User: The target is a group 1 truncated hemoglobin from Alphaproteobacteria: MLLTATLSLLLMQQAPAENVDWDAEFGVEEVERDPATGEIPVEPYEQNNENAGAKPFTGDDMAETFGGRDGIRQIAERFVEINFADPRIQGIFAGHDEVRLRRTIFEQFCYILNAGCDYTGRDMKSSHEGLGSRKSDLNAIVENLQQAMREQDVPFAAQNRFLSKLAPMSRDVINR

The starting design is a 64-residue minibinder: SEEEREENRILRAAYIEYEQIKDEGGDAKELLKEVEEIMKKYPKLAQTPEFQELYQKAKALAAQ

In silico complex, binder last:
Amino acid sequence: MLLTATLSLLLMQQAPAENVDWDAEFGVEEVERDPATGEIPVEPYEQNNENAGAKPFTGDDMAETFGGRDGIRQIAERFVEINFADPRIQGIFAGHDEVRLRRTIFEQFCYILNAGCDYTGRDMKSSHEGLGSRKSDLNAIVENLQQAMREQDVPFAAQNRFLSKLAPMSRDVINR
Amino acid sequence: SEEEREENRILRAAYIEYEQIKDEGGDAKELLKEVEEIMKKYPKLAQTPEFQELYQKAKALAAQ
């Protein structure tokens, strides 16, 4: 009790606006995260499954091939992990919330693969800003996704069928 | 190696185009010509099971 009160006072004196998002906006590494999700709060936006950027497959075949929701989650989380560690594209992802991306990428894949999810992230045009401004960046990202799918024993044909749903989004990003 | 990465990119791009033509329509005979040109230019790639699978699929699609 006394120790907790003392720390609160010290933080208030050293950073007059420490209870607001100003620390994150001015480049302070300490960012307030939602304790329920672990994610950095974002401004409200309209949620719609169409924001996932592709129409889902029909039937269960693709979801089963990807190992169901558990397999899809492992692929999505591994894909995000590989991207954040990849020096070829690390600068694109370094400013993004990895906790949030793990969830929204999982939701995107799960929705498109028809595994029973709703997608709650931003539309793909907004999500792709700063991503894949170059063809070499997109190639690295696709290689990383293929590695994540390979690690889960997704057959090459199924990998490419899934990638065909994602490929139109790359045209919006490359832009010439 | 760099050569293997380039061949993988070529295979991936052709395979994705196949899937898009299959689902949304497009020029399947032109795709088959492109796949056959890849086969001539990249004989090691052409011998892989993955490329041969694409080639058989592209032939079947162009025959429709």

How does it sit on the target?

Reply: Mostly through helix 1. Binder L11, Y15 and I16 cover a patch formed by target F156, A157, N160, L163 and S164, while binder R12 hydrogen-bonds to target N139 and Q146. Salt bridges link binder R9 to target E143, and binder E19 and D23 to target R161. From helix 4, E50 rests against target F156. All structures and outcomes here are computed, with none measured in an experiment.

User: Is binding up, down or flat after Y15W?

Reply: Up, in the prediction. On helix 1, tryptophan meets the same target residues as tyrosine: F156, A157 and N160. Its larger ring probably covers this partly hydrophobic patch more fully. The variant becomes the parent sequence, the best so far and the basis for further mutations.

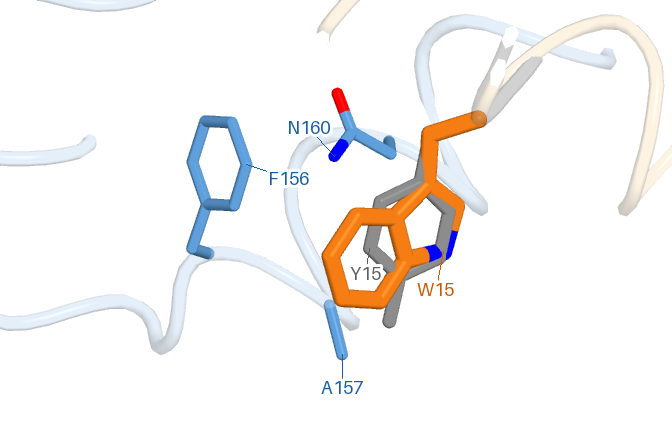
Y15W beside target F156, A157 and N160, with the old side chain gray, the new one orange and target residues blue. In every panel, a dashed line is a polar contact in that particular model; a bond that most other predictions lack is treated as absent in the text.

User: Is K59Q expected to enhance or reduce affinity?

Reply: It is expected to do neither. This helix 4 position makes no lasting target contact as lysine or glutamine, which fits the result. The parent sequence keeps K59.

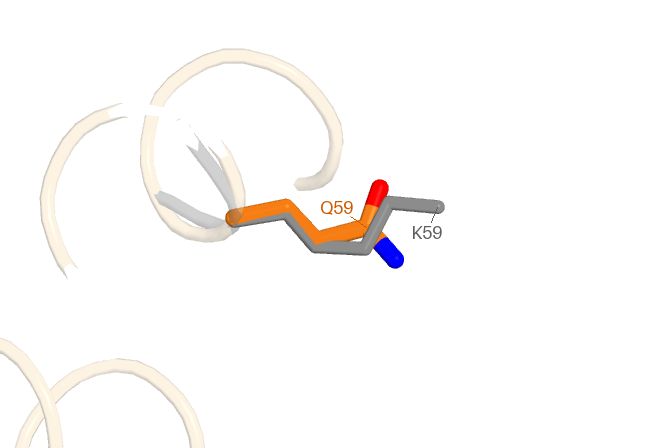
K59Q, with the old binder laid onto the new pose and no target residue near enough to draw.

User: Does I16H cost us any binding?

Reply: Yes, a great deal of predicted binding is lost. I16, on helix 1, lies against target L163 and S164, and with histidine the binder cannot be placed reliably. A polar ring is probably a poor partner for that leucine.

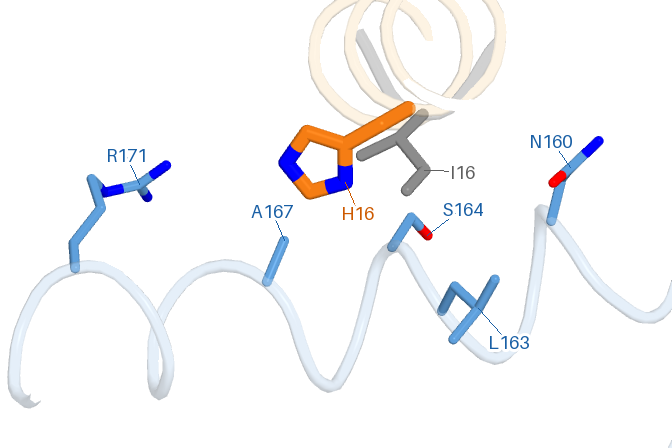
I16H laid onto the earlier pose, near target L163, S164 and A167.

User: After E19N+E53L, does the binder bind more or less avidly?

Reply: Far less avidly, as modelled. In the parent sequence, E19 on helix 1 contacts target R161 and S164, while E53 on helix 4 grazes target A157. The variant has no dependable pose. Losing the negative charge near R161 may matter, but the mutations' effects cannot be separated.

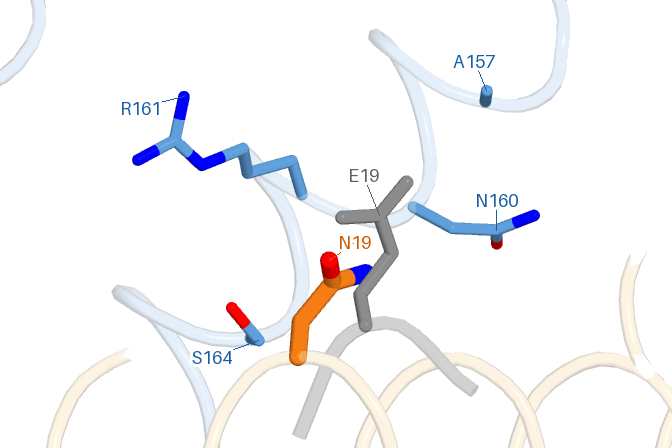
E19N with target A157, N160, R161 and S164.

User: Up, down or flat with Q47K+K57R?

Reply: Predicted binding is up. Position 47 on helix 3 has no stable target contact either way, while the new R57 on helix 4 just reaches target A157. So light a touch hardly explains the gain, and neither mutation can take sole credit. Both join the parent sequence.

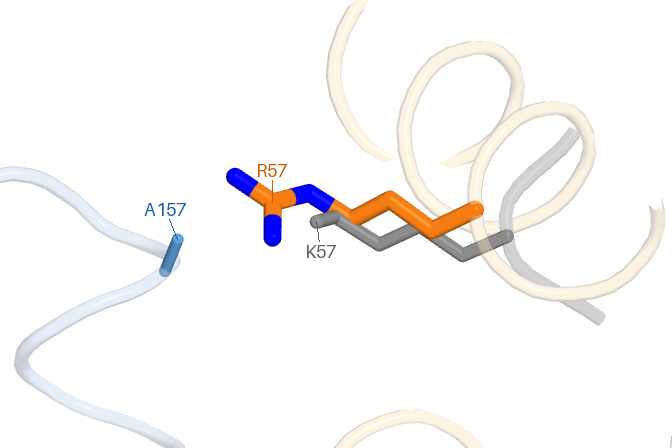
K57R beside target A157.

User: Should E19D raise or lower affinity?

Reply: It is expected to lower it sharply. Binder E19 lies along target R161, and with aspartate no convincing pose emerges. Since the charge is preserved, the longer reach of glutamate seems to matter.

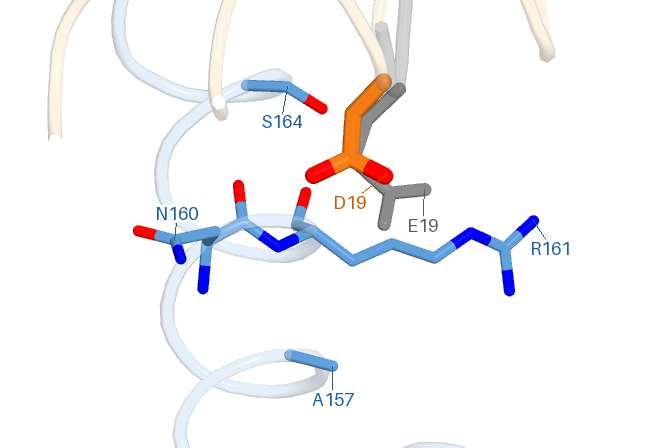
E19D near target N160, R161 and S164.

User: Is there a binding cost to R5Y+A13L?

Reply: Yes, a large predicted one. On helix 1, R5 forms a salt bridge with target E143, though it also sits near the positive target R88; tyrosine simply leans on E143. A13 skims target S170 and I174, whereas leucine meets target V173.

Elsewhere, binder Q20 gains contact with target M169, and binder R9 approaches the like-charged target K135. Binder R12 loses its hydrogen bond to target Q146 and its packing against L163, suggesting that the pair disturbs how the helix sits.

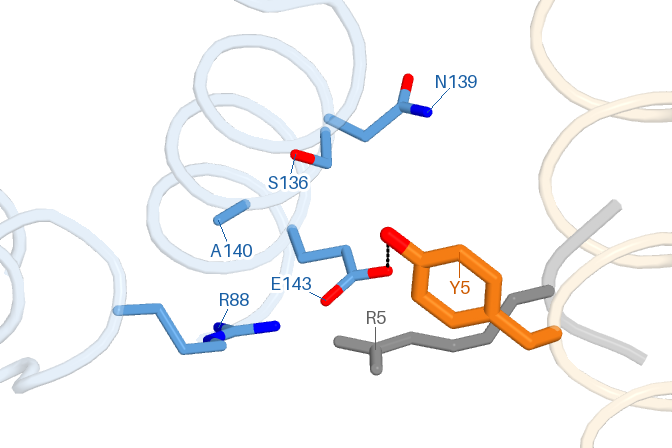
R5Y among target R88, N139 and E143.

User: Does D23Y make binding more or less avid?

Reply: Much less avid, by prediction. Tyrosine on helix 1 still touches target R161 but cannot replace the aspartate's salt bridge. Binder K22 is no longer close to that arginine's like charge, yet any relief appears too small to compensate.

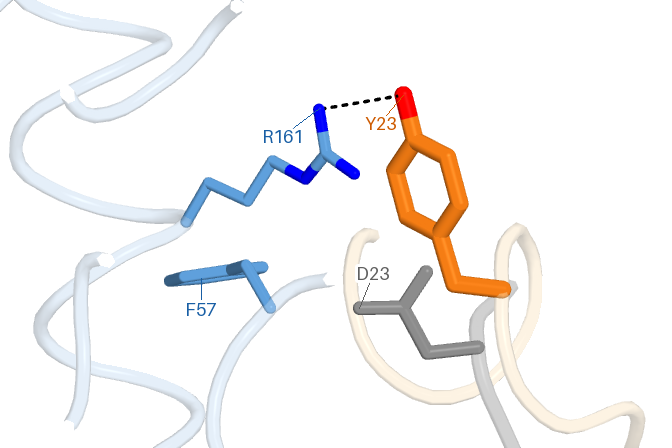
D23Y with target F57 and R161.

User: Which way does binding go after D23K+R57F?

Reply: Far down, as computed. Binder position 23 trades its salt bridge with target R161 for a positive charge near target K165, and position 57 loses its light touch on target A157. Binder N8 gains a hydrogen bond to target Q146. The charge reversal is a plausible cause, though it is not tested alone.

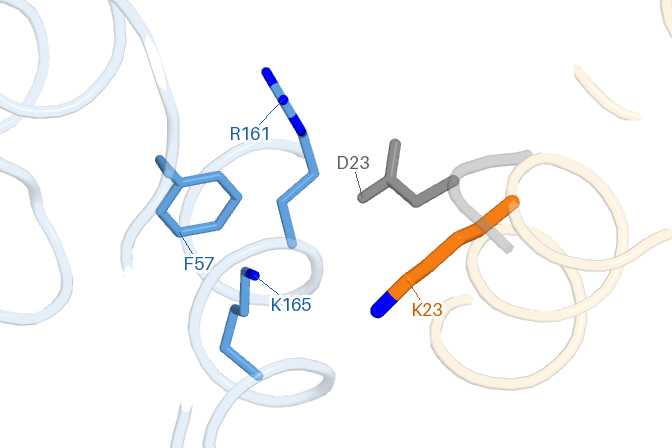
D23K with target F57, R161 and K165.

User: Would I38M be affinity-enhancing or affinity-reducing?

Reply: It is expected to be strongly reducing. Neither side chain at this helix 2 position holds a contact with the target, so the interface offers no explanation. Isoleucine might support the binder's own fold.

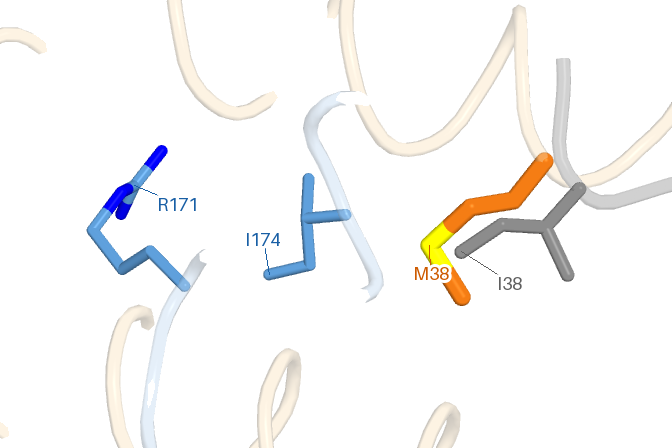
I38M with target R171 and I174.

User: Do we give up any binding with K22W+D23Q?

Reply: Yes, the predicted loss is large. On helix 1, tryptophan removes a positive charge near target R161 but only brushes that residue. Glutamine replaces the salt bridge to R161 with a hydrogen bond to target S164. This again suggests that the bridge matters, although tryptophan may share the blame.

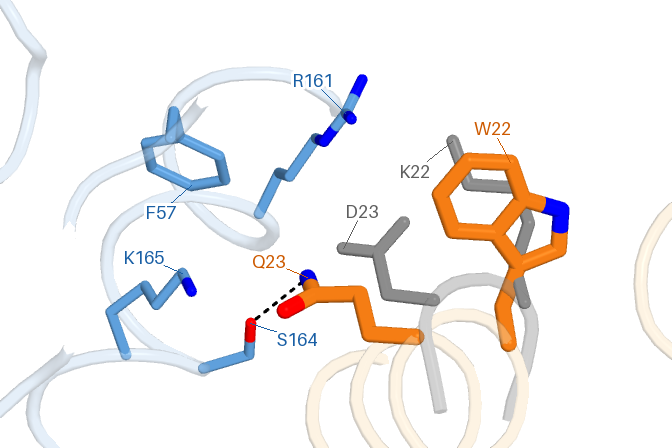
K22W+D23Q near target F57, R161, S164 and K165.

User: More or less avid binding after Q20I?

Reply: More avid, the prediction suggests. Q20 on helix 1 lightly touches target S164 and P168, and isoleucine retains only the touch on S164. The contacts do not explain the gain, though a nonpolar side chain may suit this edge of the site. Q20I enters the parent sequence.

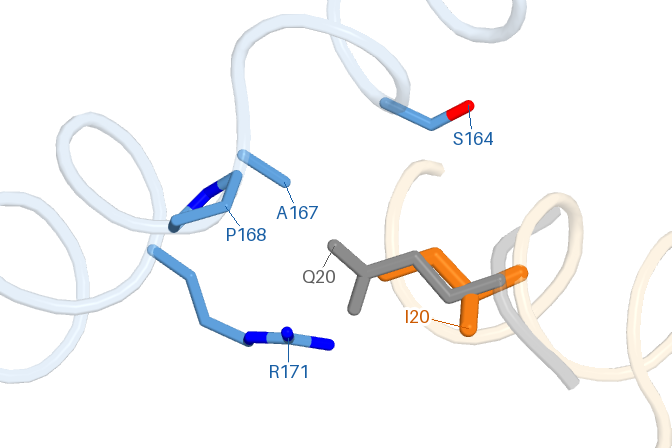
Q20I near target S164, A167, P168 and R171.

User: Does binding rise, fall or stay flat with R5L+R12K?

Reply: It is predicted to fall steeply. In the parent sequence, helix 1 places R5 near the like-charged target R88, while R12 lies against target V142 and L163 and hydrogen-bonds to Q146. The variant has no trustworthy placement. Lysine may be unable to stand in for arginine's broad, hydrogen-bonding tip, but R5L could also contribute.

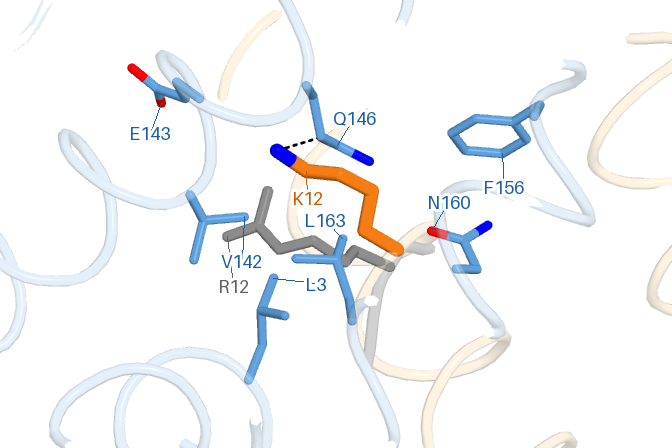
R12K among target V142, E143, Q146 and L163.

User: Is E50N likely to enhance affinity or reduce it?

Reply: It is expected to enhance it. Both side chains rest on target F156 from helix 4. The partner is unchanged, but a neutral amide may be easier to shield from water beside that ring than a charged carboxylate. The parent sequence takes on E50N.

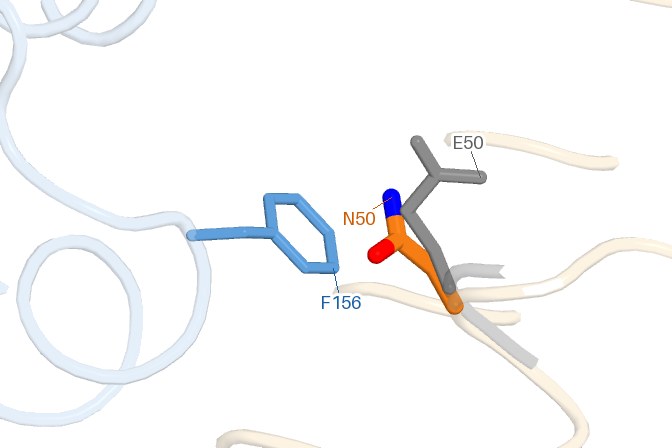
E50N beside target F156.

User: Does E17L+I38L cost anything?

Reply: Yes, modelled binding drops a long way. E17 on helix 1 grazes target S170 and R171, and leucine loses those touches. Binder position 38 still makes no firm target contact, while binder R9 gains a salt bridge to target E143. These changes do not readily explain the loss; replacing I38 may again unsettle the fold.

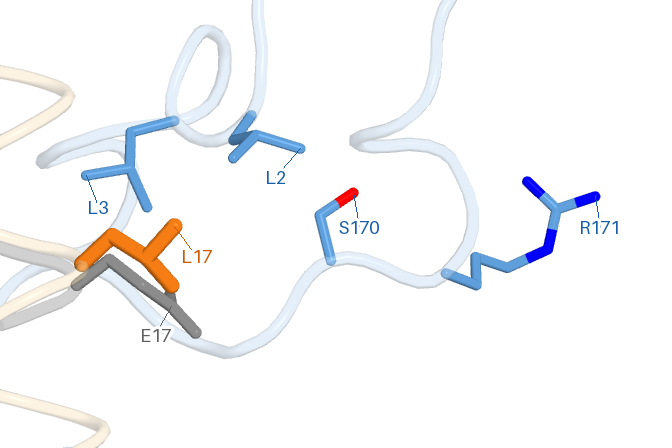
E17L with target L2, L3, S170 and R171.

User: With E17K+R57M, does the binder hold on more or less avidly?

Reply: Less avidly, according to the prediction. Binder position 17 loses its faint contact with target S170 and R171, as does position 57 with target A157. An acid may suit the neighbourhood of R171 better than lysine does, but either mutation could be responsible.

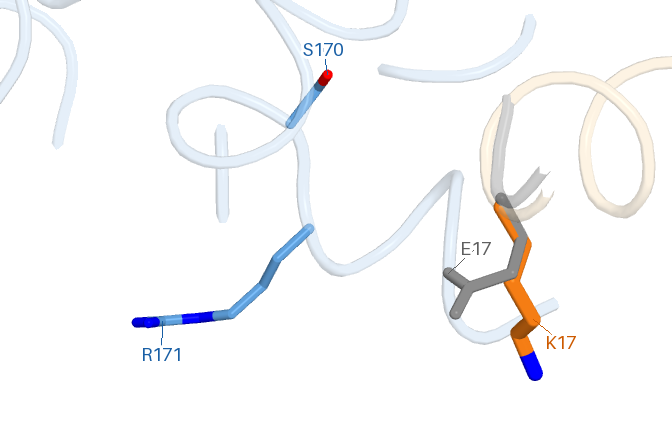
E17K with target S170 and R171.

User: Up, down or flat for E19T?

Reply: Far down, in the model. Threonine still contacts target R161, but the binder shifts on the target. Short, branched and neutral, it probably lacks the reach and charge that suit glutamate to this spot.

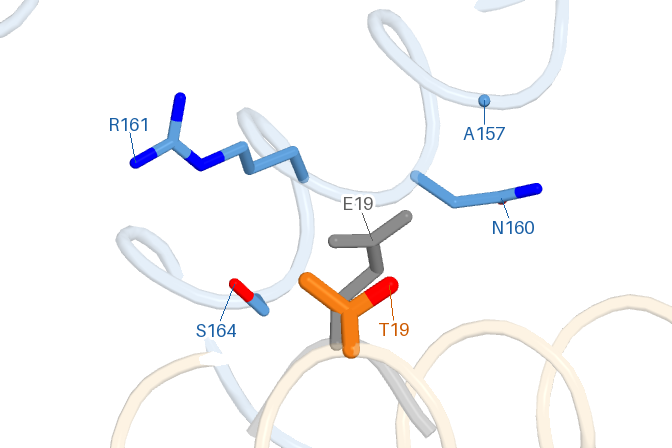
E19T near target A157, N160, R161 and S164.

User: Do you expect I16R to strengthen or weaken affinity?

Reply: The expectation is much weaker affinity. Binder I16 fits against target L163 and S164, whereas arginine leaves the binding pose uncertain. As with histidine, a polar replacement seems ill suited to a place held by a compact hydrophobic side chain.

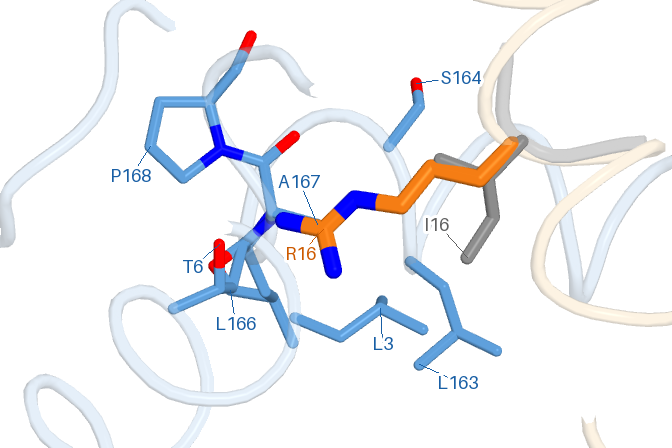
I16R laid onto the earlier pose, near target L163, S164, L166 and A167.

User: Is any binding lost with R9D?

Reply: Yes, a loss is predicted. R9 on helix 1 rests against target N139. Aspartate keeps that contact and adds a hydrogen bond to it, but also brings a negative charge close to target E143. The repulsion probably outweighs the new bond.

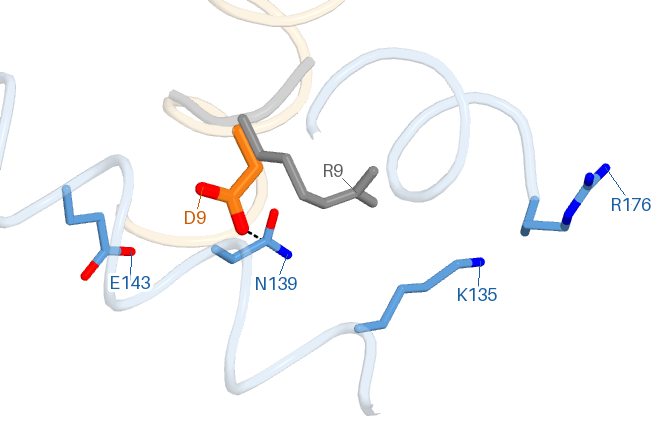
R9D among target K135, N139, E143 and R176.

User: Which design comes out best overall?

Reply: The one carrying Y15W+Q20I+Q47K+E50N+K57R, which is predicted to bind far better than the start and has a confidently modelled interface. Its sequence is: SEEEREENRILRAAWIEYEIIKDEGGDAKELLKEVEEIMKKYPKLAKTPNFQELYQRAKALAAQ

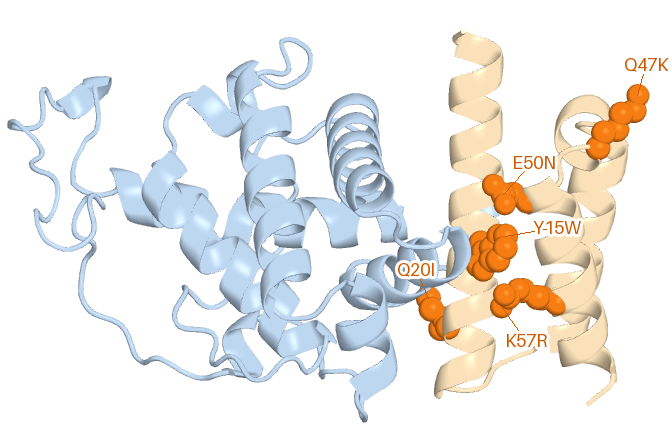
The whole final complex, with the target pale blue, the binder pale orange and side chains that differ from the start as orange spheres.

User: What does this target want from a binder?

Reply: The predictions favor a helix with a hydrophobic centre and charged flanks. In the centre, binder L11 and a large aromatic at 15 cover target F156, while isoleucine at 16 meets target L163. On one flank, binder R12 hydrogen-bonds to target N139 and Q146, with binder R9 against N139 and binder R5 paired with target E143. On the other, a full-length glutamate at 19 and an aspartate at 23 face target R161.

Around that core, they favor a neutral asparagine at binder position 50, isoleucine at 20, and K47 with R57 as a pair. They argue against polar or charged residues at 16, shorter side chains at 19, giving up the salt bridge at 23, and an acid at 9. They also favor leaving binder I38 alone, even though it has no lasting contact with the target.